# Refining a minibinder against a haloarchaeal zinc finger protein

The starting design is an 82-residue helical minibinder that rests its first and third helices against the target, a small CPxCG-related zinc finger protein from Haloarculaceae.

Target sequence: MSETCAKCGDSPAPRELNPPFDWTDYLREERDFGPPIGAVWIPLCPDCYFDADHLKESVNSLAMGDDDTRKKIQADSEDFLDSLDLDALIDDAMR

Starting design: SPAARRAFFVRLDLIGVALVERAKAPGVSAEERARIARELEREFEAELDRYVREYADDDPSLRQDFVNYRRNVVLYILRANQ

Here is the predicted structure of the unmutated complex.
Amino acid sequence: MSETCAKCGDSPAPRELNPPFDWTDYLREERDFGPPIGAVWIPLCPDCYFDADHLKESVNSLAMGDDDTRKKIQADSEDFLDSLDLDALIDDAMR
Amino acid sequence: SPAARRAFFVRLDLIGVALVERAKAPGVSAEERARIARELEREFEAELDRYVREYADDDPSLRQDFVNYRRNVVLYILRANQ
């Protein structure tokens, strides 16, 4: 059975996004997410994966960006991460 | 195997958390953050070497995920407390 999308709840969510450390640190610090984060990949439906992957690439590219751009990408990341169903992340990690 | 790959990244995350915490400590200089980043690179390379040897598994997709994750954590350490 396909997983459920951690963002929107739709099935199937056949893809799993490998989060950058920025995102795992946020989940650990701000959402009290307890499992070892390196084991948590984010199951997403195709549409949500596309959007999240673009945001992840922005995070990975921003090491060389200015401070205002980094702040915006951080805010966009937090909006995405705040929307996630953490039970779906845990279920995926335990499978 | 998927389970072995996940366990590998769990070990990387544990290493990263410890070193990031050191980099975030009050008073840590940019020079010290650079030293911590080099330590992370050594630790991550050691973990990859152990994984490849243990599972006889040198998957290009694993290496790409490893390189991207390492780059991200190195850069996170270098910009800590900025």

The binder's V20, V73 and Y76 gather around the target's F21. Nearby, binder residues D13, K24 and R79 form salt bridges with the target's R28, D25 and D22, respectively, while the binder's R6 reaches the target's D92.

All structures and outcomes here come from computer modelling, with nothing measured at the bench. Each round makes one or more replacements in the template, the best design so far, and is compared with it.

## Round 1: N72L

The binder's N72, on helix 3, lies against the target's P20. What happens when leucine takes its place?

Prediction: The variant underperforms badly in silico, and the model cannot place it reliably. Although leucine is similar in size, the site may need asparagine's polar amide.

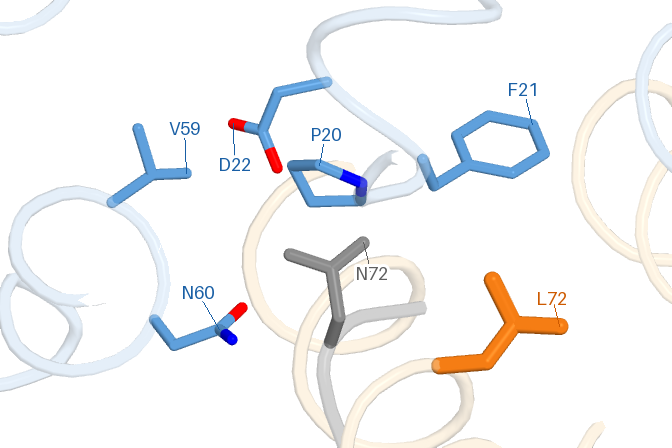
N72L near target P20, F21 and D22, with the old side chain gray, the new one orange and target residues blue. In every panel, a dashed line is a polar contact in that particular model; the text counts only contacts that most of the models share.

## Round 2: N72G and Y76L

On helix 3, N72 meets the target's P20, while Y76 covers target F21, D22 and D25 and hydrogen-bonds to D25. How do glycine and leucine fare in their places?

Prediction: Predicted affinity falls, and the pose becomes uncertain. Both side chains shrink at once, so the loss cannot be assigned to either.

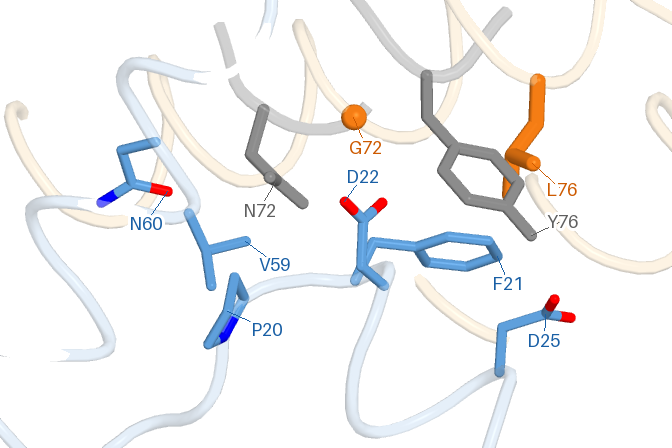
N72G and Y76L beside target P20, F21, D22 and D25.

## Round 3: R6Y and R71Q

R6, on helix 1, pairs with the target's D92 and hydrogen-bonds to the backbone of its A39. R71, on helix 3, only grazes target N60. What follows from exchanging both arginines?

Prediction: The score is essentially unchanged, and the template stays. Y6 leans on the target's I37, Q71 finds no lasting partner, and the binder's D13 leaves target G38. New nonpolar contact may offset the lost bonds.

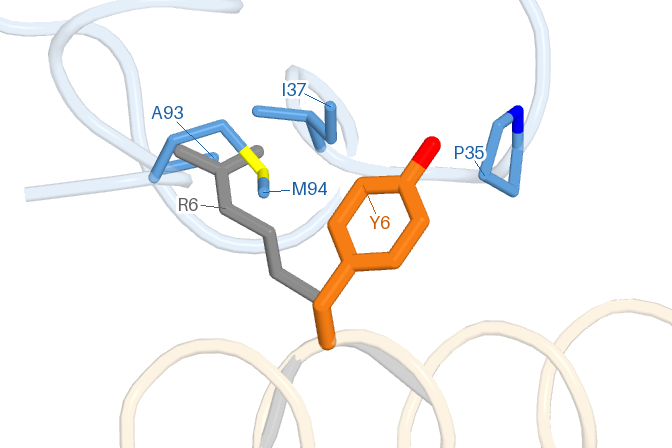
R6Y with target P35, I37, A93 and M94.

## Round 4: D13F and Y76N

D13, on helix 1, bridges to the target's R28 and touches its I37 and G38. Y76 lies over target F21, D22 and D25. What if position 13 gains a ring and position 76 gives one up?

Prediction: The pair is computed to be highly unfavorable, with no dependable pose. Losing the salt bridge, losing nonpolar cover for F21, or both could be responsible.

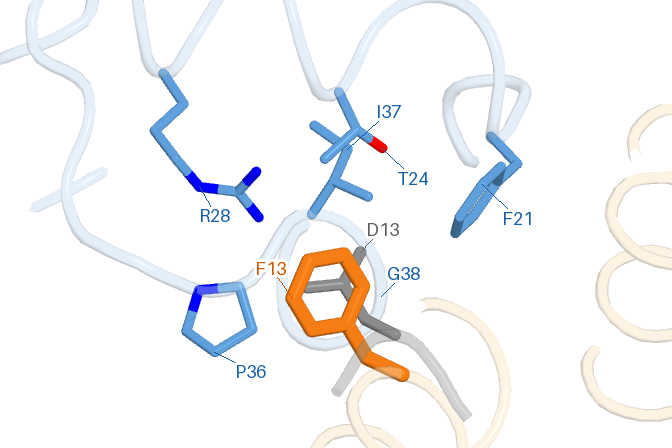
D13F near target F21, T24, R28 and G38.

## Round 5: E31A

E31 sits on helix 2 and has no persistent contact with the target. What does alanine do here?

Prediction: Computed affinity holds about level, and the template is kept. A31 also makes no lasting contact, as expected for a position away from the interface.

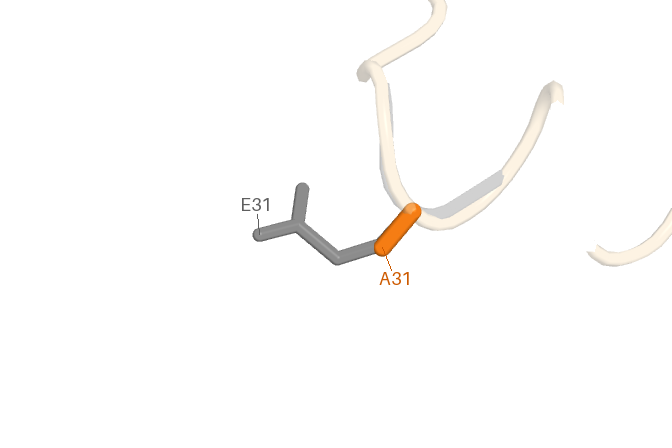
E31A, with no target residue close enough to draw.

## Round 6: N72D and R79H

Along helix 3, N72 touches the target's P20 and R79 pairs with its D22. How does the complex respond to aspartate and histidine?

Prediction: The replacements are predicted to destabilize the complex, leaving its geometry unresolved. Both make the binder less positive near acidic D22, a plausible cause, though their effects are not separated.

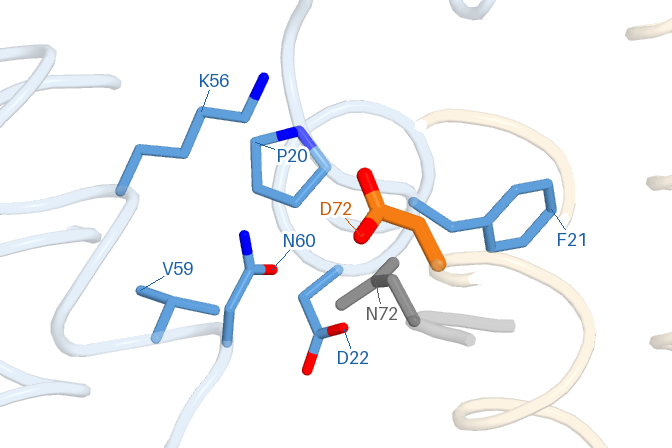
N72D among target P20, F21, D22 and K56.

## Round 7: R79K

Now the binder's R79, the salt-bridge partner of target D22, changes alone. Is lysine equivalent?

Prediction: Lysine is inferior by the score and yields no trustworthy pose. Because the charge is preserved, arginine's longer reach or its ability to form several hydrogen bonds probably matters.

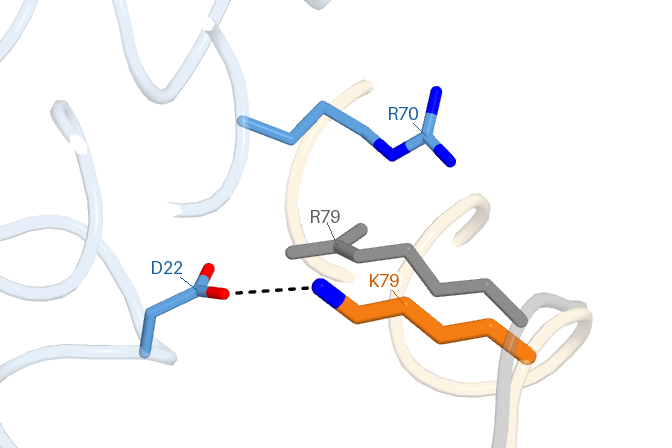
R79K with target D22 and R70.

## Round 8: Y69L

Y69, on helix 3, just brushes the target's F21. What comes of trading its ring for leucine?

Prediction: Predicted affinity drops, and no binding mode emerges clearly. So light a contact hardly explains this, though the ring may help shape the binder's surface.

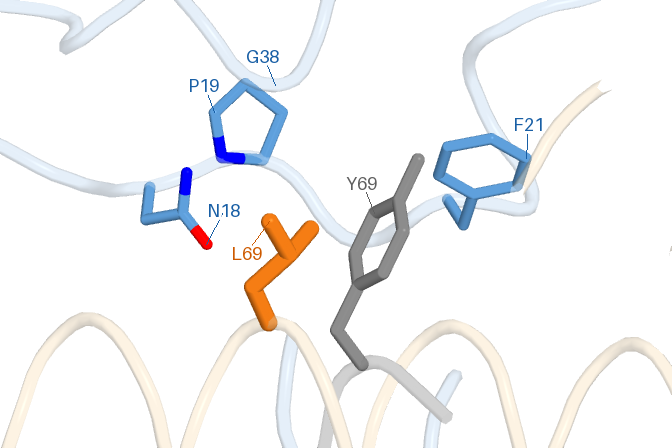
Y69L near target N18, P19 and F21.

## Round 9: K24Q and N72E

K24, on helix 1, pairs with the target's D25, and N72 rests on its P20. Which way do glutamine and glutamate move the result?

Prediction: This variant underperforms in silico and cannot be positioned with confidence. Removing a positive charge and adding a negative one may both be costly near target D22 and D25.

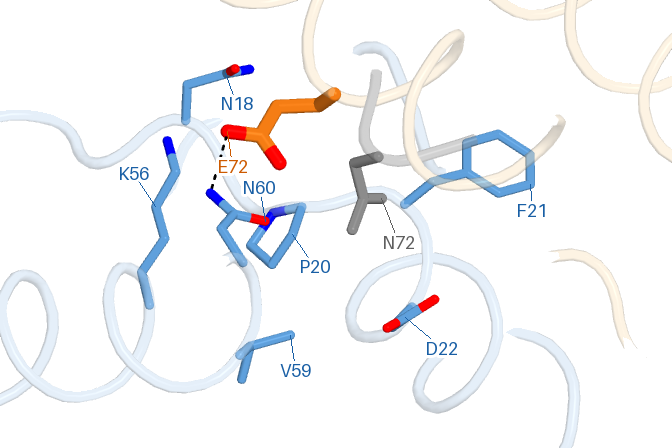
N72E near target P20, D22, K56 and N60.

## Round 10: R6Q

The template is still the starting design, with R6 bonded to the target's D92 and A39 backbone. What does a neutral glutamine change?

Prediction: The replacement is computed to be roughly neutral and is not kept. Q6 skims target A39, A93 and M94. The binder's L75 gains contact with target N60, and its E21 moves away from the like-charged target E29. These shifts may compensate for the lost bonds.

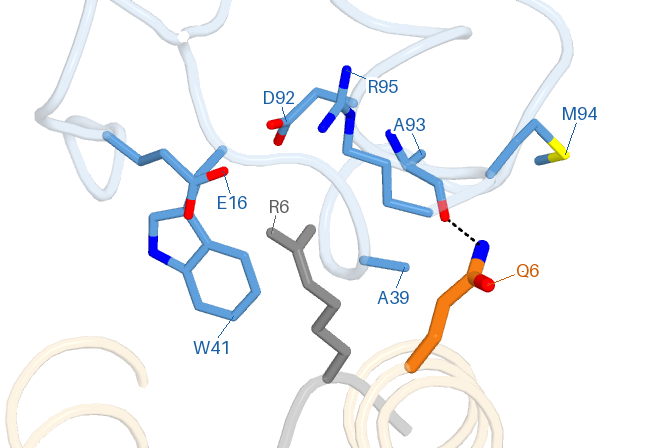
R6Q with target A39, D92, A93 and M94.

## Round 11: V10A and D13Y

On helix 1, V10 contacts the target's P36 and A39, and D13 pairs with its R28. What is the effect of shrinking one and making the other aromatic?

Prediction: The pair outperforms the template in silico and is carried forward. A10 has no stable contact, Y13 settles against target F21 and T24, and the binder's E21 takes over the salt bridge to R28. Extra burial of F21 is a likely benefit, but neither replacement is tested alone.

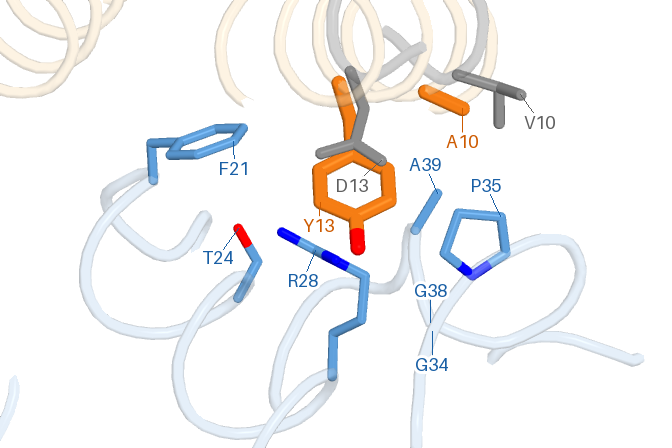
V10A and D13Y with target F21, T24, R28 and A39.

## Round 12: R6F and F9V

In the new template, R6 bridges to both E16 and D92 of the target, though close to its positive R95. F9, one turn along, lies against target N18 and W41. How do phenylalanine and valine perform?

Prediction: Predicted affinity falls steeply, and the model settles on no pose. Two salt bridges and an aromatic contact are removed together, so either replacement could be the cause.

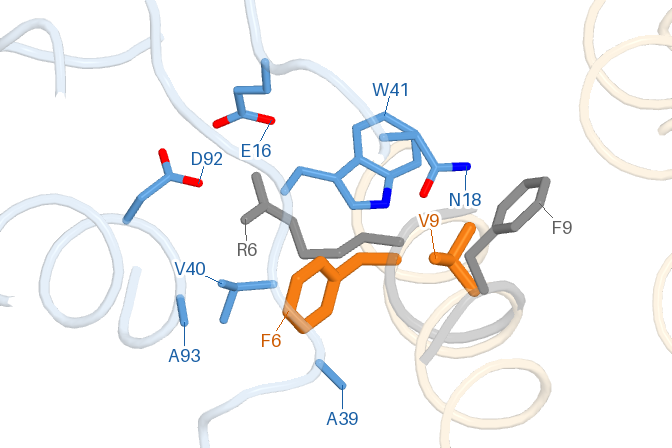
R6F and F9V near target E16, N18, W41 and D92.

## Round 13: G16Y

The binder's G16, on helix 1, makes faint contact with the target's F21. What happens with a tyrosine there?

Prediction: Tyrosine is far inferior by the score, and its placement on the target is unclear. Glycine probably leaves space for F21 that a large ring would crowd.

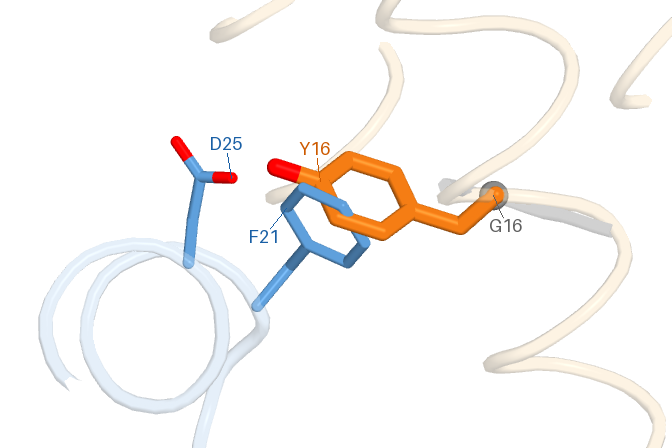
G16Y beside target F21 and D25.

## Round 14: R5E and R79E

R5, on helix 1, grazes the target's W41, and R79 now only lightly touches target D22 and L62. What does reversing both charges do?

Prediction: The reversals are predicted to destabilize the complex severely, and no reliable pose remains. The target is acidic overall, so repulsion could matter even where direct contact is slight.

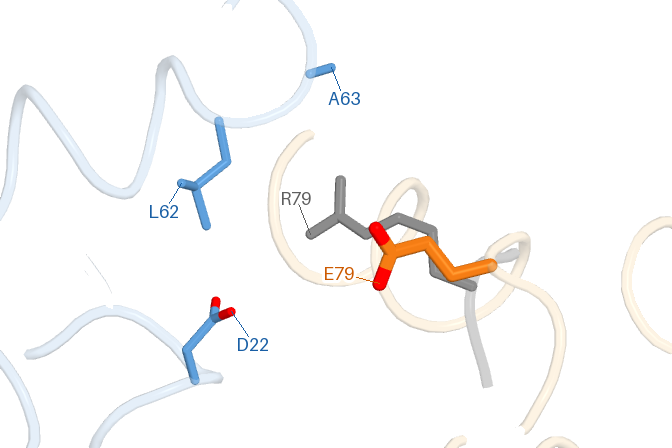
R79E near target D22, L62 and A63.

## Round 15: P2R

P2, at the start of helix 1, has no regular partner on the target. How does arginine fare in this position?

Prediction: Predicted affinity rises, and R2 joins the template. It forms salt bridges with target E16 and D92 and hydrogen-bonds to the D92 backbone. The long, positive side chain appears to reach an acidic patch that proline could not.

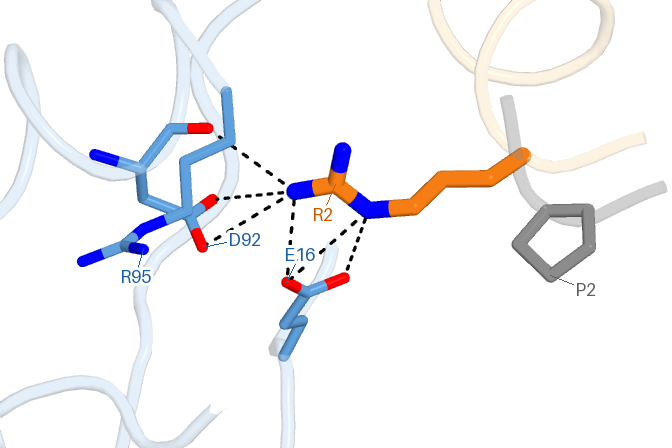
P2R with target E16, D92 and R95.

## Round 16: Y69W

The binder's Y69 now rests on the target's P20 and F21. What does tryptophan's larger ring system bring?

Prediction: Tryptophan is computed to be unfavorable. W69 contacts target N18 and F21 but not P20. The binder's F9 gains target V40, while its Y13 loses target G38. Since leucine also fell short earlier, the site seems to suit tyrosine's size and shape.

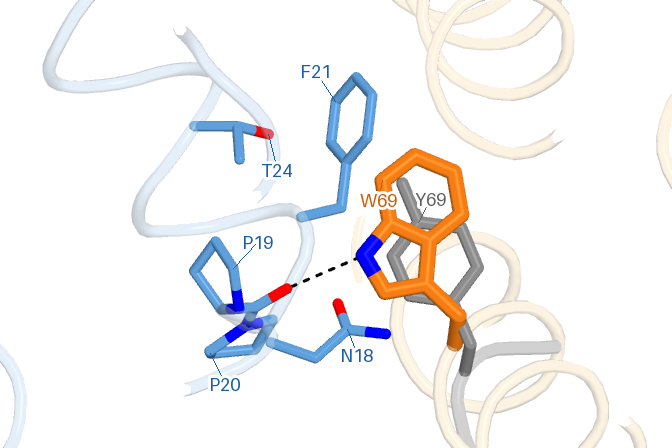
Y69W among target N18, P20 and F21.

## Round 17: R6L

R6 pairs with the target's E16 and D92, alongside R2, and lies against target W41. What if it becomes leucine?

Prediction: The variant underperforms by a wide margin in silico. L6 contacts only target A39. Tyrosine and glutamine were tolerated in the starting design, where R6 had no bridge to E16, so the arginine seems to matter more in the present arrangement.

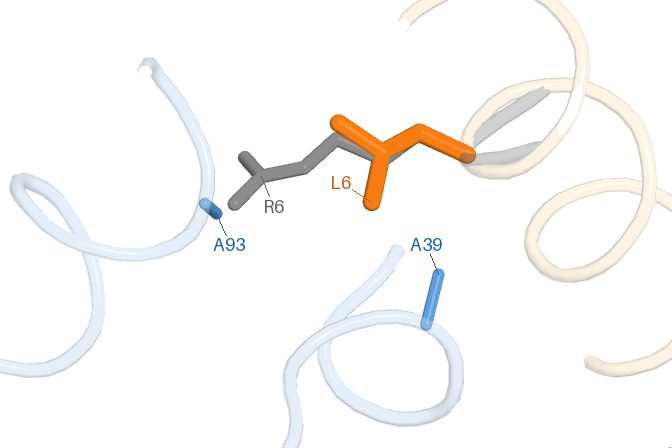
R6L with target A39 and A93.

## Round 18: A10S

The binder's A10 now sits against the target's G38 and A39. What difference does a hydroxyl make?

Prediction: Computed affinity hardly moves, so alanine stays. S10 hydrogen-bonds to the A39 backbone, a gain perhaps cancelled by the cost of taking the hydroxyl out of water.

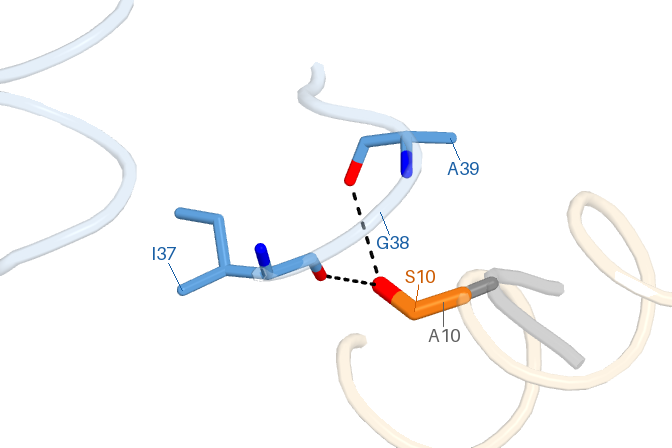
A10S beside target I37, G38 and A39.

## Round 19: Y76L

Y76 covers the target's F21 and D22 and hydrogen-bonds to its D25. What does leucine do as the sole replacement in this template?

Prediction: Leucine is far superior by the score and is kept. L76 retains contact with F21 and D22 but gives up the hydrogen bond. The binder's D65 gains a hydrogen bond to target N18 and a salt bridge to K56, and its N68 meets target N60, while its E21 loses the bridge to R28. The smaller side chain may let helix 3 seat more closely. The loss in round 2 may therefore reflect N72G or the earlier template.

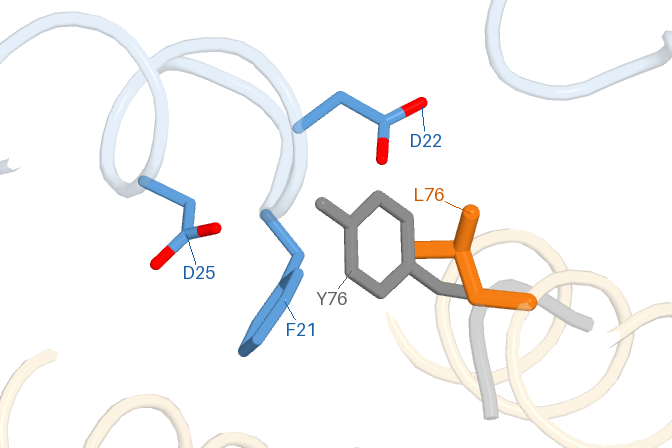
Y76L with target F21, D22 and D25.

## The final design

The best design carries P2R, V10A, D13Y and Y76L. It far outperforms the starting design in silico, and its interface is modelled with confidence.

Final sequence: SRAARRAFFARLYLIGVALVERAKAPGVSAEERARIARELEREFEAELDRYVREYADDDPSLRQDFVNYRRNVVLLILRANQ

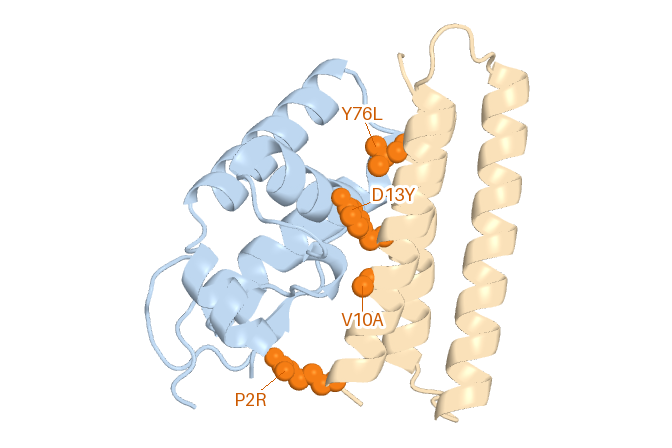
The final complex, with the target pale blue, the binder pale orange and the side chains that differ from the start as orange spheres.

## What this target wants from a binder

The predictions favor a close-fitting nonpolar cradle for the target's F21, built from binder residues Y13, V17, V20, Y69, V73 and L76. Size matters here: tyrosine beats both leucine and tryptophan at 69, leucine beats tyrosine at 76 in the late template, and glycine beats tyrosine at 16. Y13 also hydrogen-bonds to target D25 and R28, and neighboring position 10 accepts alanine or serine.

Around that cradle, the predictions favor matched polar groups. Arginines at binder positions 2 and 6 engage target E16 and D92. Asparagine at 72 hydrogen-bonds to target D22 and the adjacent backbone, and every variant lacking it fares worse. The binder's D65 serves target N18 and K56, while its R79, preferred over lysine in the starting design, ends up bonded to the backbone of target A63.

The modelling argues against leucine at 6 or 72, bulk at 16, and combinations that add negative charge near the target's acidic residues. Because contacts shift as the design changes, a replacement is best judged in the template that will carry it.